The target was an OmpR/PhoB-type domain-containing protein from the Terrabacteria group, possibly just one domain of it: MTFKDLTLNLATYQATVGSAPIDLTYMEYELLRFFVTNSGRVWSREQLLSRVWGYDYFGGARTVDVHVRRLRAKLGEERASWIATVRSVGYRFG

The starting design was a 66-residue minibinder: SPLAEEIRRIRRRFREILSSELEAIREAYRDAGPEGAEAARREFERARRWLQRLQRREIRRLEAAQ

The predicted pose of the binder on its target:
């Protein structure tokens, strides 16, 4: 699975940008995979919770924001803009 | 045994996932004060229960494939 120079290895849960590996936690990987699979679509934090953490997860939406911040940092400054904040709505990838 | 080894690997993975999720919750509520501390504790319990359900499901799936 690829987006620009991002590659996700679905068998190993490994991610690379260019040829450089990114060390993602399980939920960071799952969130990034969901974003790449749904490029261009806008998702609320509540939608991301139910789609990525699961429909029976009742955690707070603040956790989504933490994971987005961590993903942006791990993608690096040049690629952080791939995850866009849509103010008052949520997040979009692409 | 190979099955027992796989189950141990699954349990270790879920402990790591839980640890990282607890850190994310702690970070999300870092500046929320006493009311936020209570919300964080509730979220810790929900995250633990959720991950326990996922772990049990994965182990059952592995056992069924034997």
């Amino acid at each position: 699975m690829t987006f620009k120079d991002l590659t996700l290895n679905l068998a190993t849960y490994q991610a690379t940008v260019g040829s450089a590996p990114i060390d993602l936690t399980y939920m960071e990987y799952e969130l990034l995979r969901f974003f790449v699979t749904n490029s261009g679509r806008v998702w609320s934090r509540e939608q991301l919770l139910s789609r990525v953490w699961g429909y029976d997860y009742f955690g707070g939406a603040r956790t989504v924001d933490v994971h987005v911040r961590r993903l942006r940092a791990k993608l690096g400054e040049e690629r952080a803009s791939w995850i866009a904040t849509v103010r008052s709505v949520g997040y979009r990838f692409g | 045994s190979p099955l027992a080894e796989e189950i141990r690997r699954i349990r270790r993975r879920f402990r790591e996932i839980l640890s990282s999720e607890l850190e994310a919750i702690r970070e999300a509520y870092r500046d929320a004060g006493p009311e936020g501390a209570e919300a964080a504790r509730r979220e810790f319990e929900r995250a633990r229960r959720w991950l326990q359900r996922l772990q049990r499901r994965e182990i059952r799936r592995l056992e069924a494939a034997q």

The site comprised the target's helical residues Tyr26, Met27, Trp53, Arg62, Thr63, Val66, His67, Arg69 and Arg70, along with loop residues Thr25 and Asp56 to Gly60. The binder's first helix reached from Thr25 to the arginines, while its second faced Trp53 and the Asp56 loop. All structures and outcomes here were computed, and none was measured in an experiment.

## Variant 1: Ala32Leu

Binder Ala32, in the loop between the helices, only grazed target Arg62. With leucine there, the design was predicted to bind better and became the running best. Leu32 also just brushed Arg62, so its own contacts did not explain the gain. Elsewhere, binder Arg57 formed a salt bridge with target Asp56.

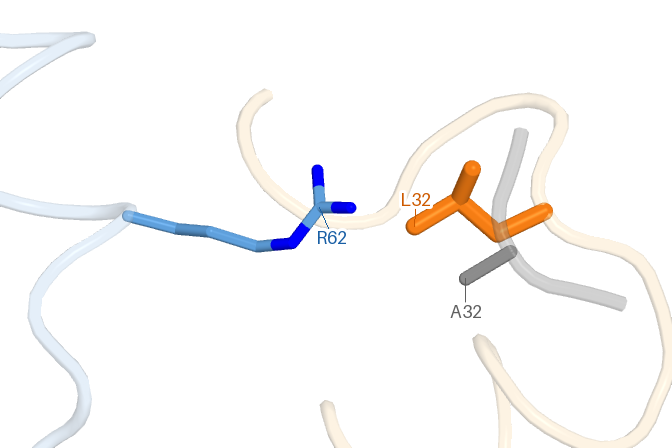
Ala32Leu beside target Arg62, with the old side chain in gray, the new one in orange and the target in blue. Throughout, dashed lines are the polar contacts of just the one model drawn; some don't hold up in repeat predictions, and the text doesn't count them.

## Variant 2: Tyr29Gln

Glutamine replaced binder Tyr29, which rested against target Arg62. Predicted binding was far worse, and the change was dropped. No reliable pose emerged. An aromatic ring can lie along an arginine side chain, and glutamine may have been a poor substitute for that broad surface.

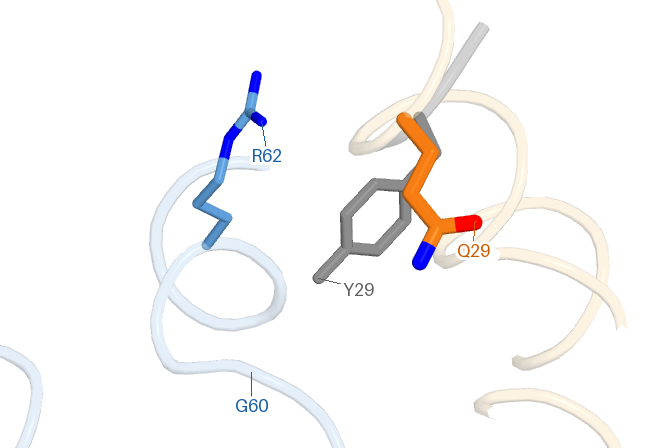
Tyr29Gln with target Gly60 and Arg62.

## Variant 3: Arg46Ile

In the running best, binder Arg46 packed against target Phe58. The isoleucine variant was predicted to bind far better and was carried forward. Ile46 touched target Tyr57, Phe58 and Gly59, although binder Trp50 lost its hydrogen bond and packing with target Asp56. A compact hydrophobic side chain probably suited this aromatic stretch better than a long, charged one.

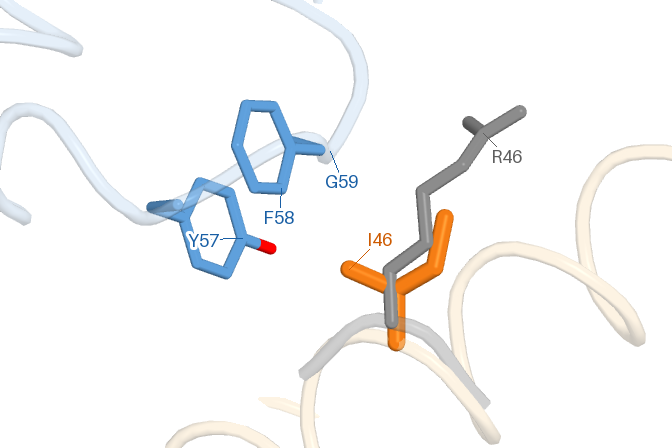
Arg46Ile with target Tyr57, Phe58 and Gly59.

## Variant 4: Ile46Phe

Binder Ile46, lying against target Tyr57, Phe58 and Gly59, became phenylalanine. This was predicted to bind far worse, so isoleucine stayed. The ring met target Tyr55 and Tyr57 instead, and binder Glu43 lost its hold on target Gly59 and Gly60 while gaining a hydrogen bond to Thr63. Shape apparently mattered as well as hydrophobicity.

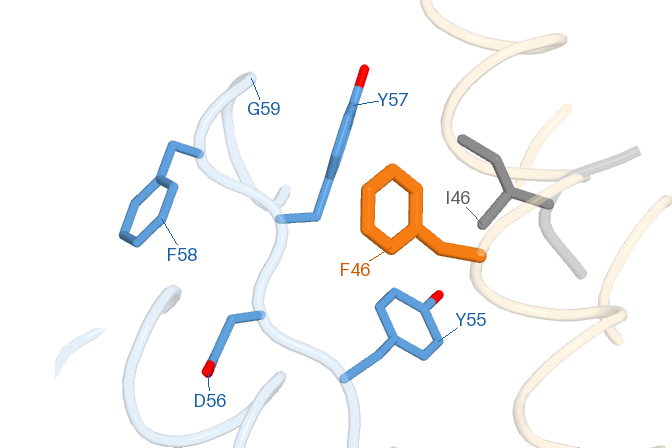
Ile46Phe with target residues Tyr55 to Gly59.

## Variant 5: Trp50Tyr

Binder Trp50 packed against target Met27, Trp53 and Tyr57 and hydrogen-bonded to the Trp53 backbone. Tyrosine was predicted to bind far worse and was not kept. It retained the hydrogen bond and touched target Trp53 and Tyr55, but missed Met27 and Tyr57. The single ring likely could not span the patch that tryptophan covered.

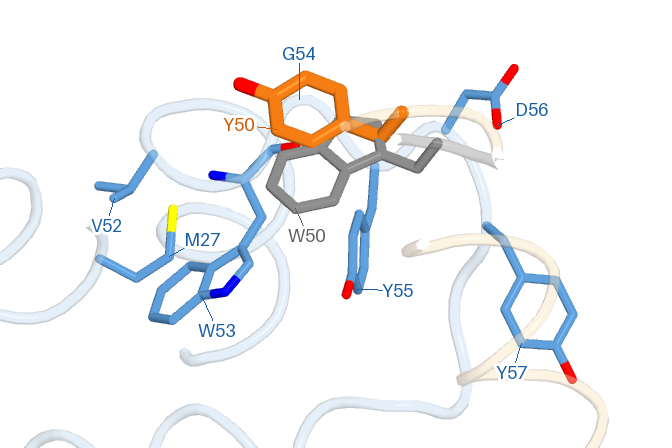
Trp50Tyr with target Met27, Trp53, Tyr55 and Tyr57.

## Variant 6: Tyr29Leu and Trp50Tyr

This variant altered both binder Tyr29, which lay on target Arg62, and binder Trp50, which covered target Met27, Trp53 and Tyr57. The pair was predicted to bind far worse than the running best and was discarded. It gave no trustworthy pose. Since Trp50Tyr was already costly alone, the leucine's share was uncertain.

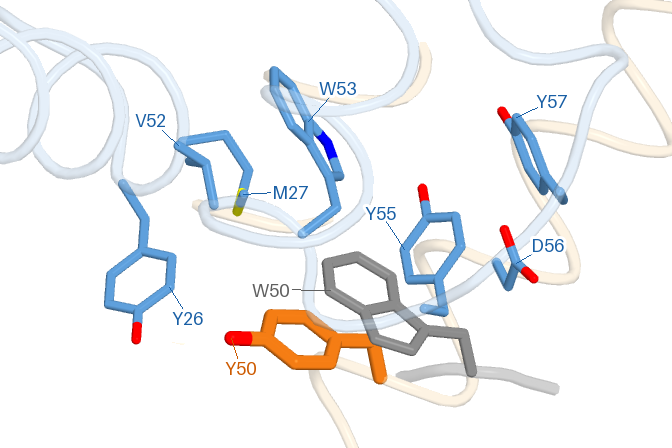
Trp50Tyr in the double variant, with target Met27, Trp53 and Tyr57.

## Variant 7: Glu21Leu

Binder Glu21 touched target Met27 and hydrogen-bonded to Trp53 and His67. Swapping in leucine left predicted binding about the same, and the running best stood. Leu21 only skimmed target Trp53, Thr63 and His67, while binder Glu43 gained hydrogen bonds to target Tyr57 and Thr63. Either the original bonds contributed little overall or new contacts offset their loss.

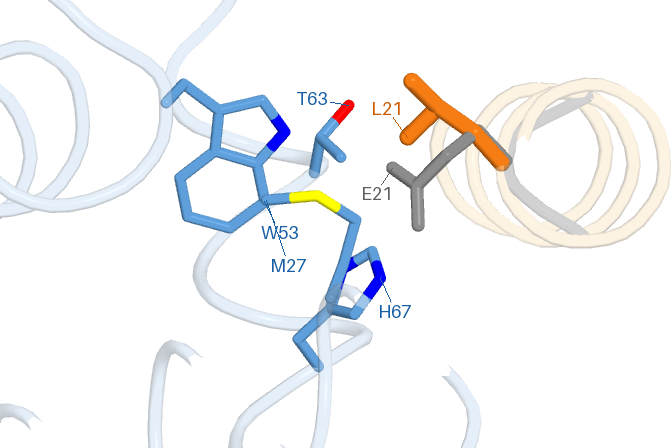
Glu21Leu with target Met27, Trp53, Thr63 and His67.

## Variant 8: Glu23Asp and Leu54Arg

Binder Glu23 formed a salt bridge with target Arg70, whereas binder Leu54 had no lasting target contact. Changed together, they gave a design predicted to bind better, and both entered the running best. Asp23 preserved the bridge, Arg54 lightly touched target Trp53, and binder Trp50 regained its packing on target Asp56. Neither change was tried alone, so neither could take the credit.

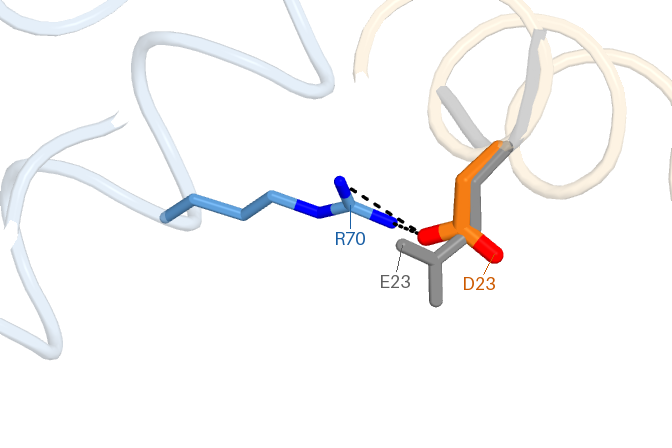
Glu23Asp with target Arg70.

## Variant 9: Ala24Lys

Binder Ala24 sat in light contact with target Thr63, Val66, His67 and Arg70. Lysine there was predicted to bind far worse, and alanine was retained. The binder adopted a different pose, with Lys24 against the target's Asp23 and Thr25, salt-bridged to the former and hydrogen-bonded to the target's Leu24 backbone. The original spot probably had too little room for a long side chain, especially a positive one near Arg70.

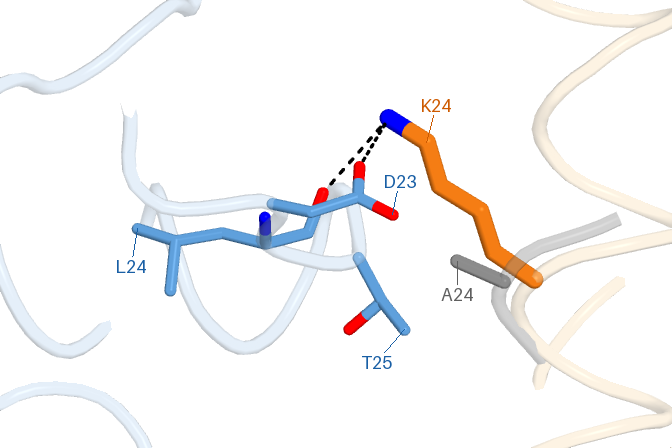
Ala24Lys with target Asp23, Leu24 and Thr25, the old binder laid onto the new pose.

## Variant 10: Glu27Asp and Arg53Lys

Binder Glu27 packed on target Val66 and formed salt bridges with Arg69 and Arg70. Binder Arg53 held target Asp56 through a salt bridge and a backbone hydrogen bond. The double change made little difference to predicted binding and was not adopted. Asp27 kept the glutamate's contacts, but Lys53 made no persistent ones, and binder Arg57 also let go of Asp56. Those links may have been dispensable, unless the aspartate compensated.

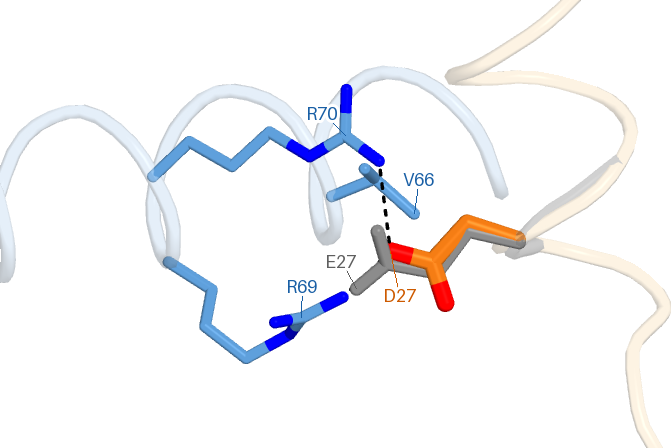
Glu27Asp with target Val66, Arg69 and Arg70.

## Variant 11: Ile17Asp

Aspartate replaced binder Ile17, which leaned on target Tyr26. The result was predicted to bind far worse and was set aside. Asp17 still touched Tyr26, but binder Glu21 lost its hydrogen bond to target Trp53, and binder Trp50 and Arg57 lost contact with target Asp56. Pressing a charge against an aromatic ring was probably costly.

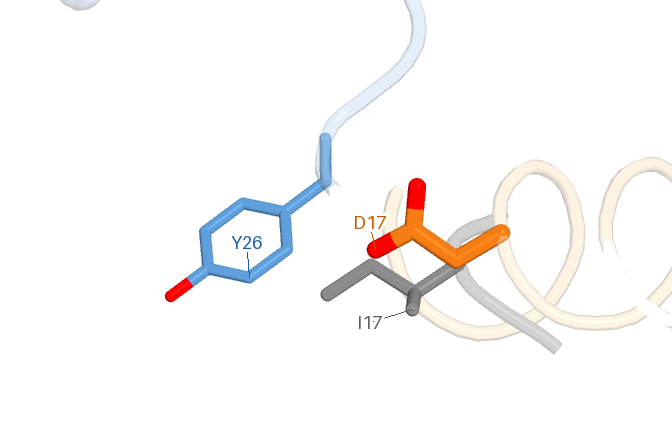
Ile17Asp with target Tyr26.

## Variant 12: Glu27Lys

This change reversed the charge of binder Glu27, the partner of target Val66, Arg69 and Arg70. Predicted binding was worse, so glutamate remained. Lys27 still packed on Val66, but the salt bridges were gone and its positive charge lay near Arg69. Repulsion in place of attraction was the likely cause.

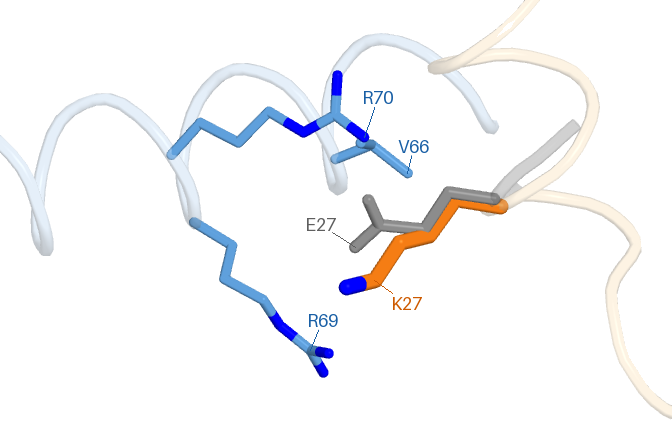
Glu27Lys with target Val66, Arg69 and Arg70.

## Variant 13: Glu21Gly

Binder Glu21, which contacted target Met27, Trp53 and His67, was cut back to glycine. This variant was predicted to bind far worse and went no further. It could not be placed on the target with confidence. Because leucine had been tolerated, lost hydrogen bonds alone seemed an unlikely explanation. Glycine may have left a gap or weakened the helix.

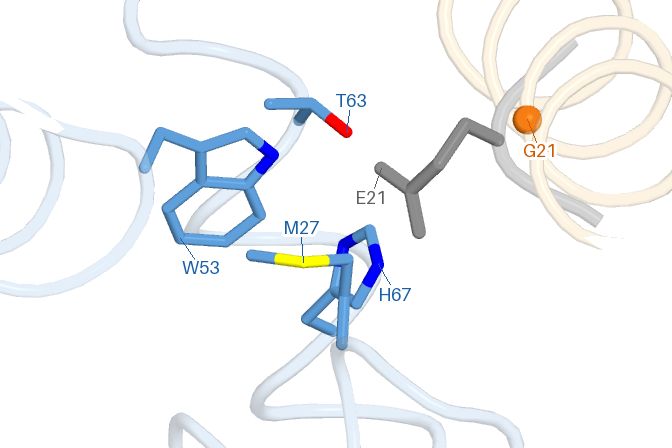
Glu21Gly laid onto the earlier design's pose, with target Met27, Trp53, Thr63 and His67.

## Variant 14: Glu6Arg

Binder Glu6, in the first helix, had no regular contact with the target. With arginine, the design was predicted to bind about as well, and the running best was unchanged. Arg6 also stayed clear of the target, presumably too distant for its charge to matter.

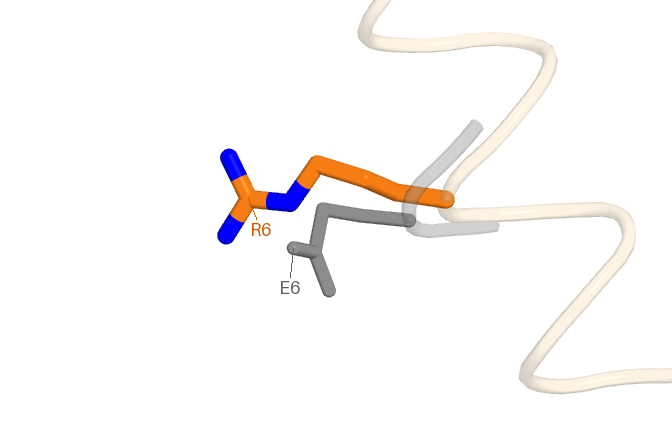
Glu6Arg, with no target residue close enough to be drawn.

## Variant 15: Ala24Ile and Ala28Ile

Binder Ala24 grazed target Thr63, Val66, His67 and Arg70, and binder Ala28 touched target Arg62 and made a backbone hydrogen bond with it. With isoleucine at both, predicted binding became far worse, and the alanines stayed. Ile24 packed on Val66, His67 and Arg70, and Ile28 on Arg62, Thr63 and Val66. However, the backbone hydrogen bond disappeared, as did binder Asp23's bridge to Arg70 and binder Tyr29's contact with Arg62. The added bulk may have wedged the helices apart, though the two changes could not be judged separately.

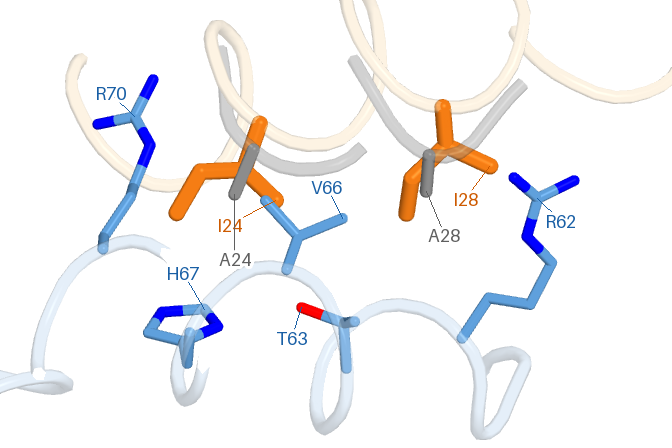
Ala24Ile and Ala28Ile with target Arg62, Thr63, Val66, His67 and Arg70.

## Variant 16: Glu43Gln

Binder Glu43 lay against target Gly59 and hydrogen-bonded to the Gly60 backbone. Its neutral counterpart, glutamine, was predicted to bind far worse and was rejected. Gln43 kept the Gly60 bond, hydrogen-bonded to target Tyr55 and packed on Tyr55 and Tyr57. Meanwhile, binder Ile46 lost target Phe58 and Gly59. The carboxylate may have helped hold this loop in a shape that suited Ile46.

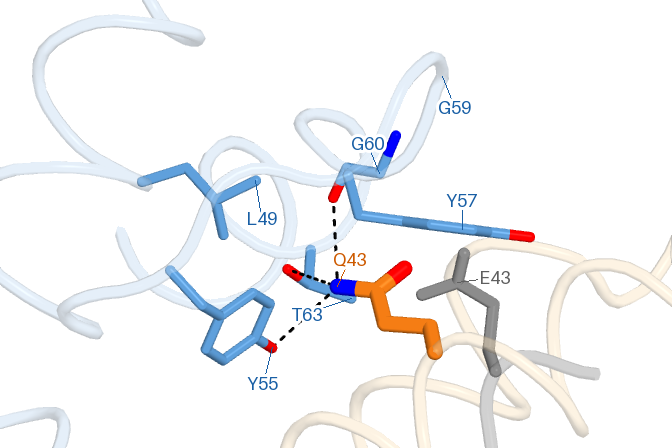
Glu43Gln with target Tyr55, Tyr57, Gly59 and Gly60.

## Variant 17: Glu27Tyr and Glu43Leu

Two binder acids were replaced: Glu27, which contacted target Val66, Arg69 and Arg70, and Glu43, which held target Gly59 and Gly60. The design was predicted to bind far worse, and neither change was kept. Tyr27 packed on Val66 and Arg69 and hydrogen-bonded to Arg69, without the salt bridges. Leu43 touched target Tyr55, Tyr57 and Gly60, and binder Ile46 again lost Phe58 and Gly59. Either change could have contributed.

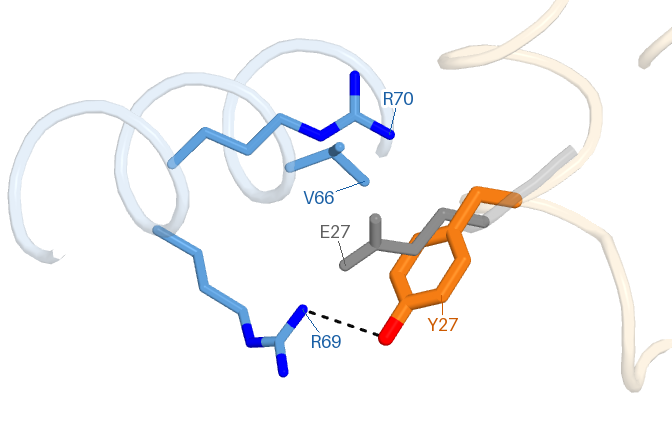
Glu27Tyr with target Val66, Arg69 and Arg70.

## Variant 18: Glu43His

Histidine took the place of binder Glu43 beside target Gly59 and Gly60. The prediction was for far worse binding, leaving the running best as it was. His43 hydrogen-bonded to target Tyr55 and packed on Tyr55, Tyr57, Gly60 and Thr63, but binder Ile46 once more lost Phe58 and Gly59. That recurring loss suggested that glutamate supported the loop's fit against the second helix.

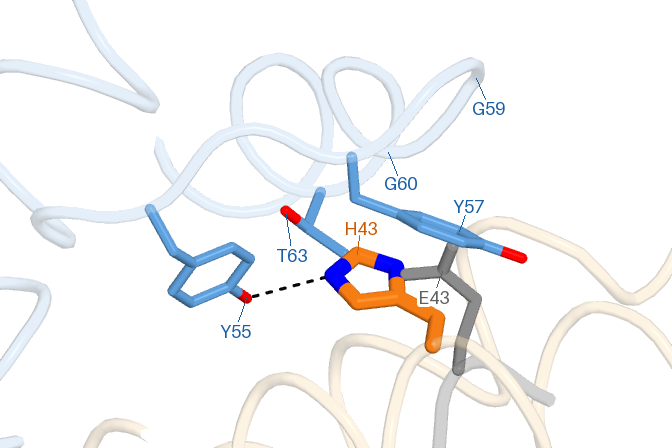
Glu43His with target Tyr55, Tyr57, Gly59, Gly60 and Thr63.

## What this target wanted from a binder

The overall best was variant 8, carrying Glu23Asp, Ala32Leu, Arg46Ile and Leu54Arg. It had a confidently modelled interface and was predicted to bind far better than the starting design: SPLAEEIRRIRRRFREILSSELDAIREAYRDLGPEGAEAARREFEIARRWLQRRQRREIRRLEAAQ

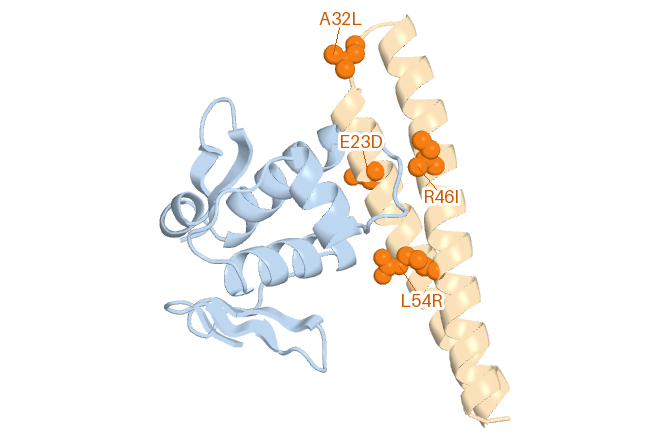
The final complex, with the target in pale blue, the binder in pale orange and the side chains that differ from the start as orange spheres.

On the binder's second helix, the predictions favored tryptophan at 50 across target Met27, Trp53 and Tyr57, a compact isoleucine at 46 against Tyr57 to Gly59, and glutamate at 43 against Gly59 and Gly60. On the first helix, they favored a hydrophobic residue at 17 against target Tyr26, tyrosine at 29 against Arg62, and an acid at 27 facing Arg69 and Arg70, with another at 23 also bridging to Arg70. Small residues seemed to suit 24 and possibly 28, while 21 accepted glutamate or leucine.

The predictions disfavored glycine at binder position 21, aspartate at 17, lysine at 24 or 27, phenylalanine at 46, tyrosine at 50 and every replacement tried for Glu43. New contacts tended not to pay off when they displaced the existing fit against the target's Phe58 loop or its arginines.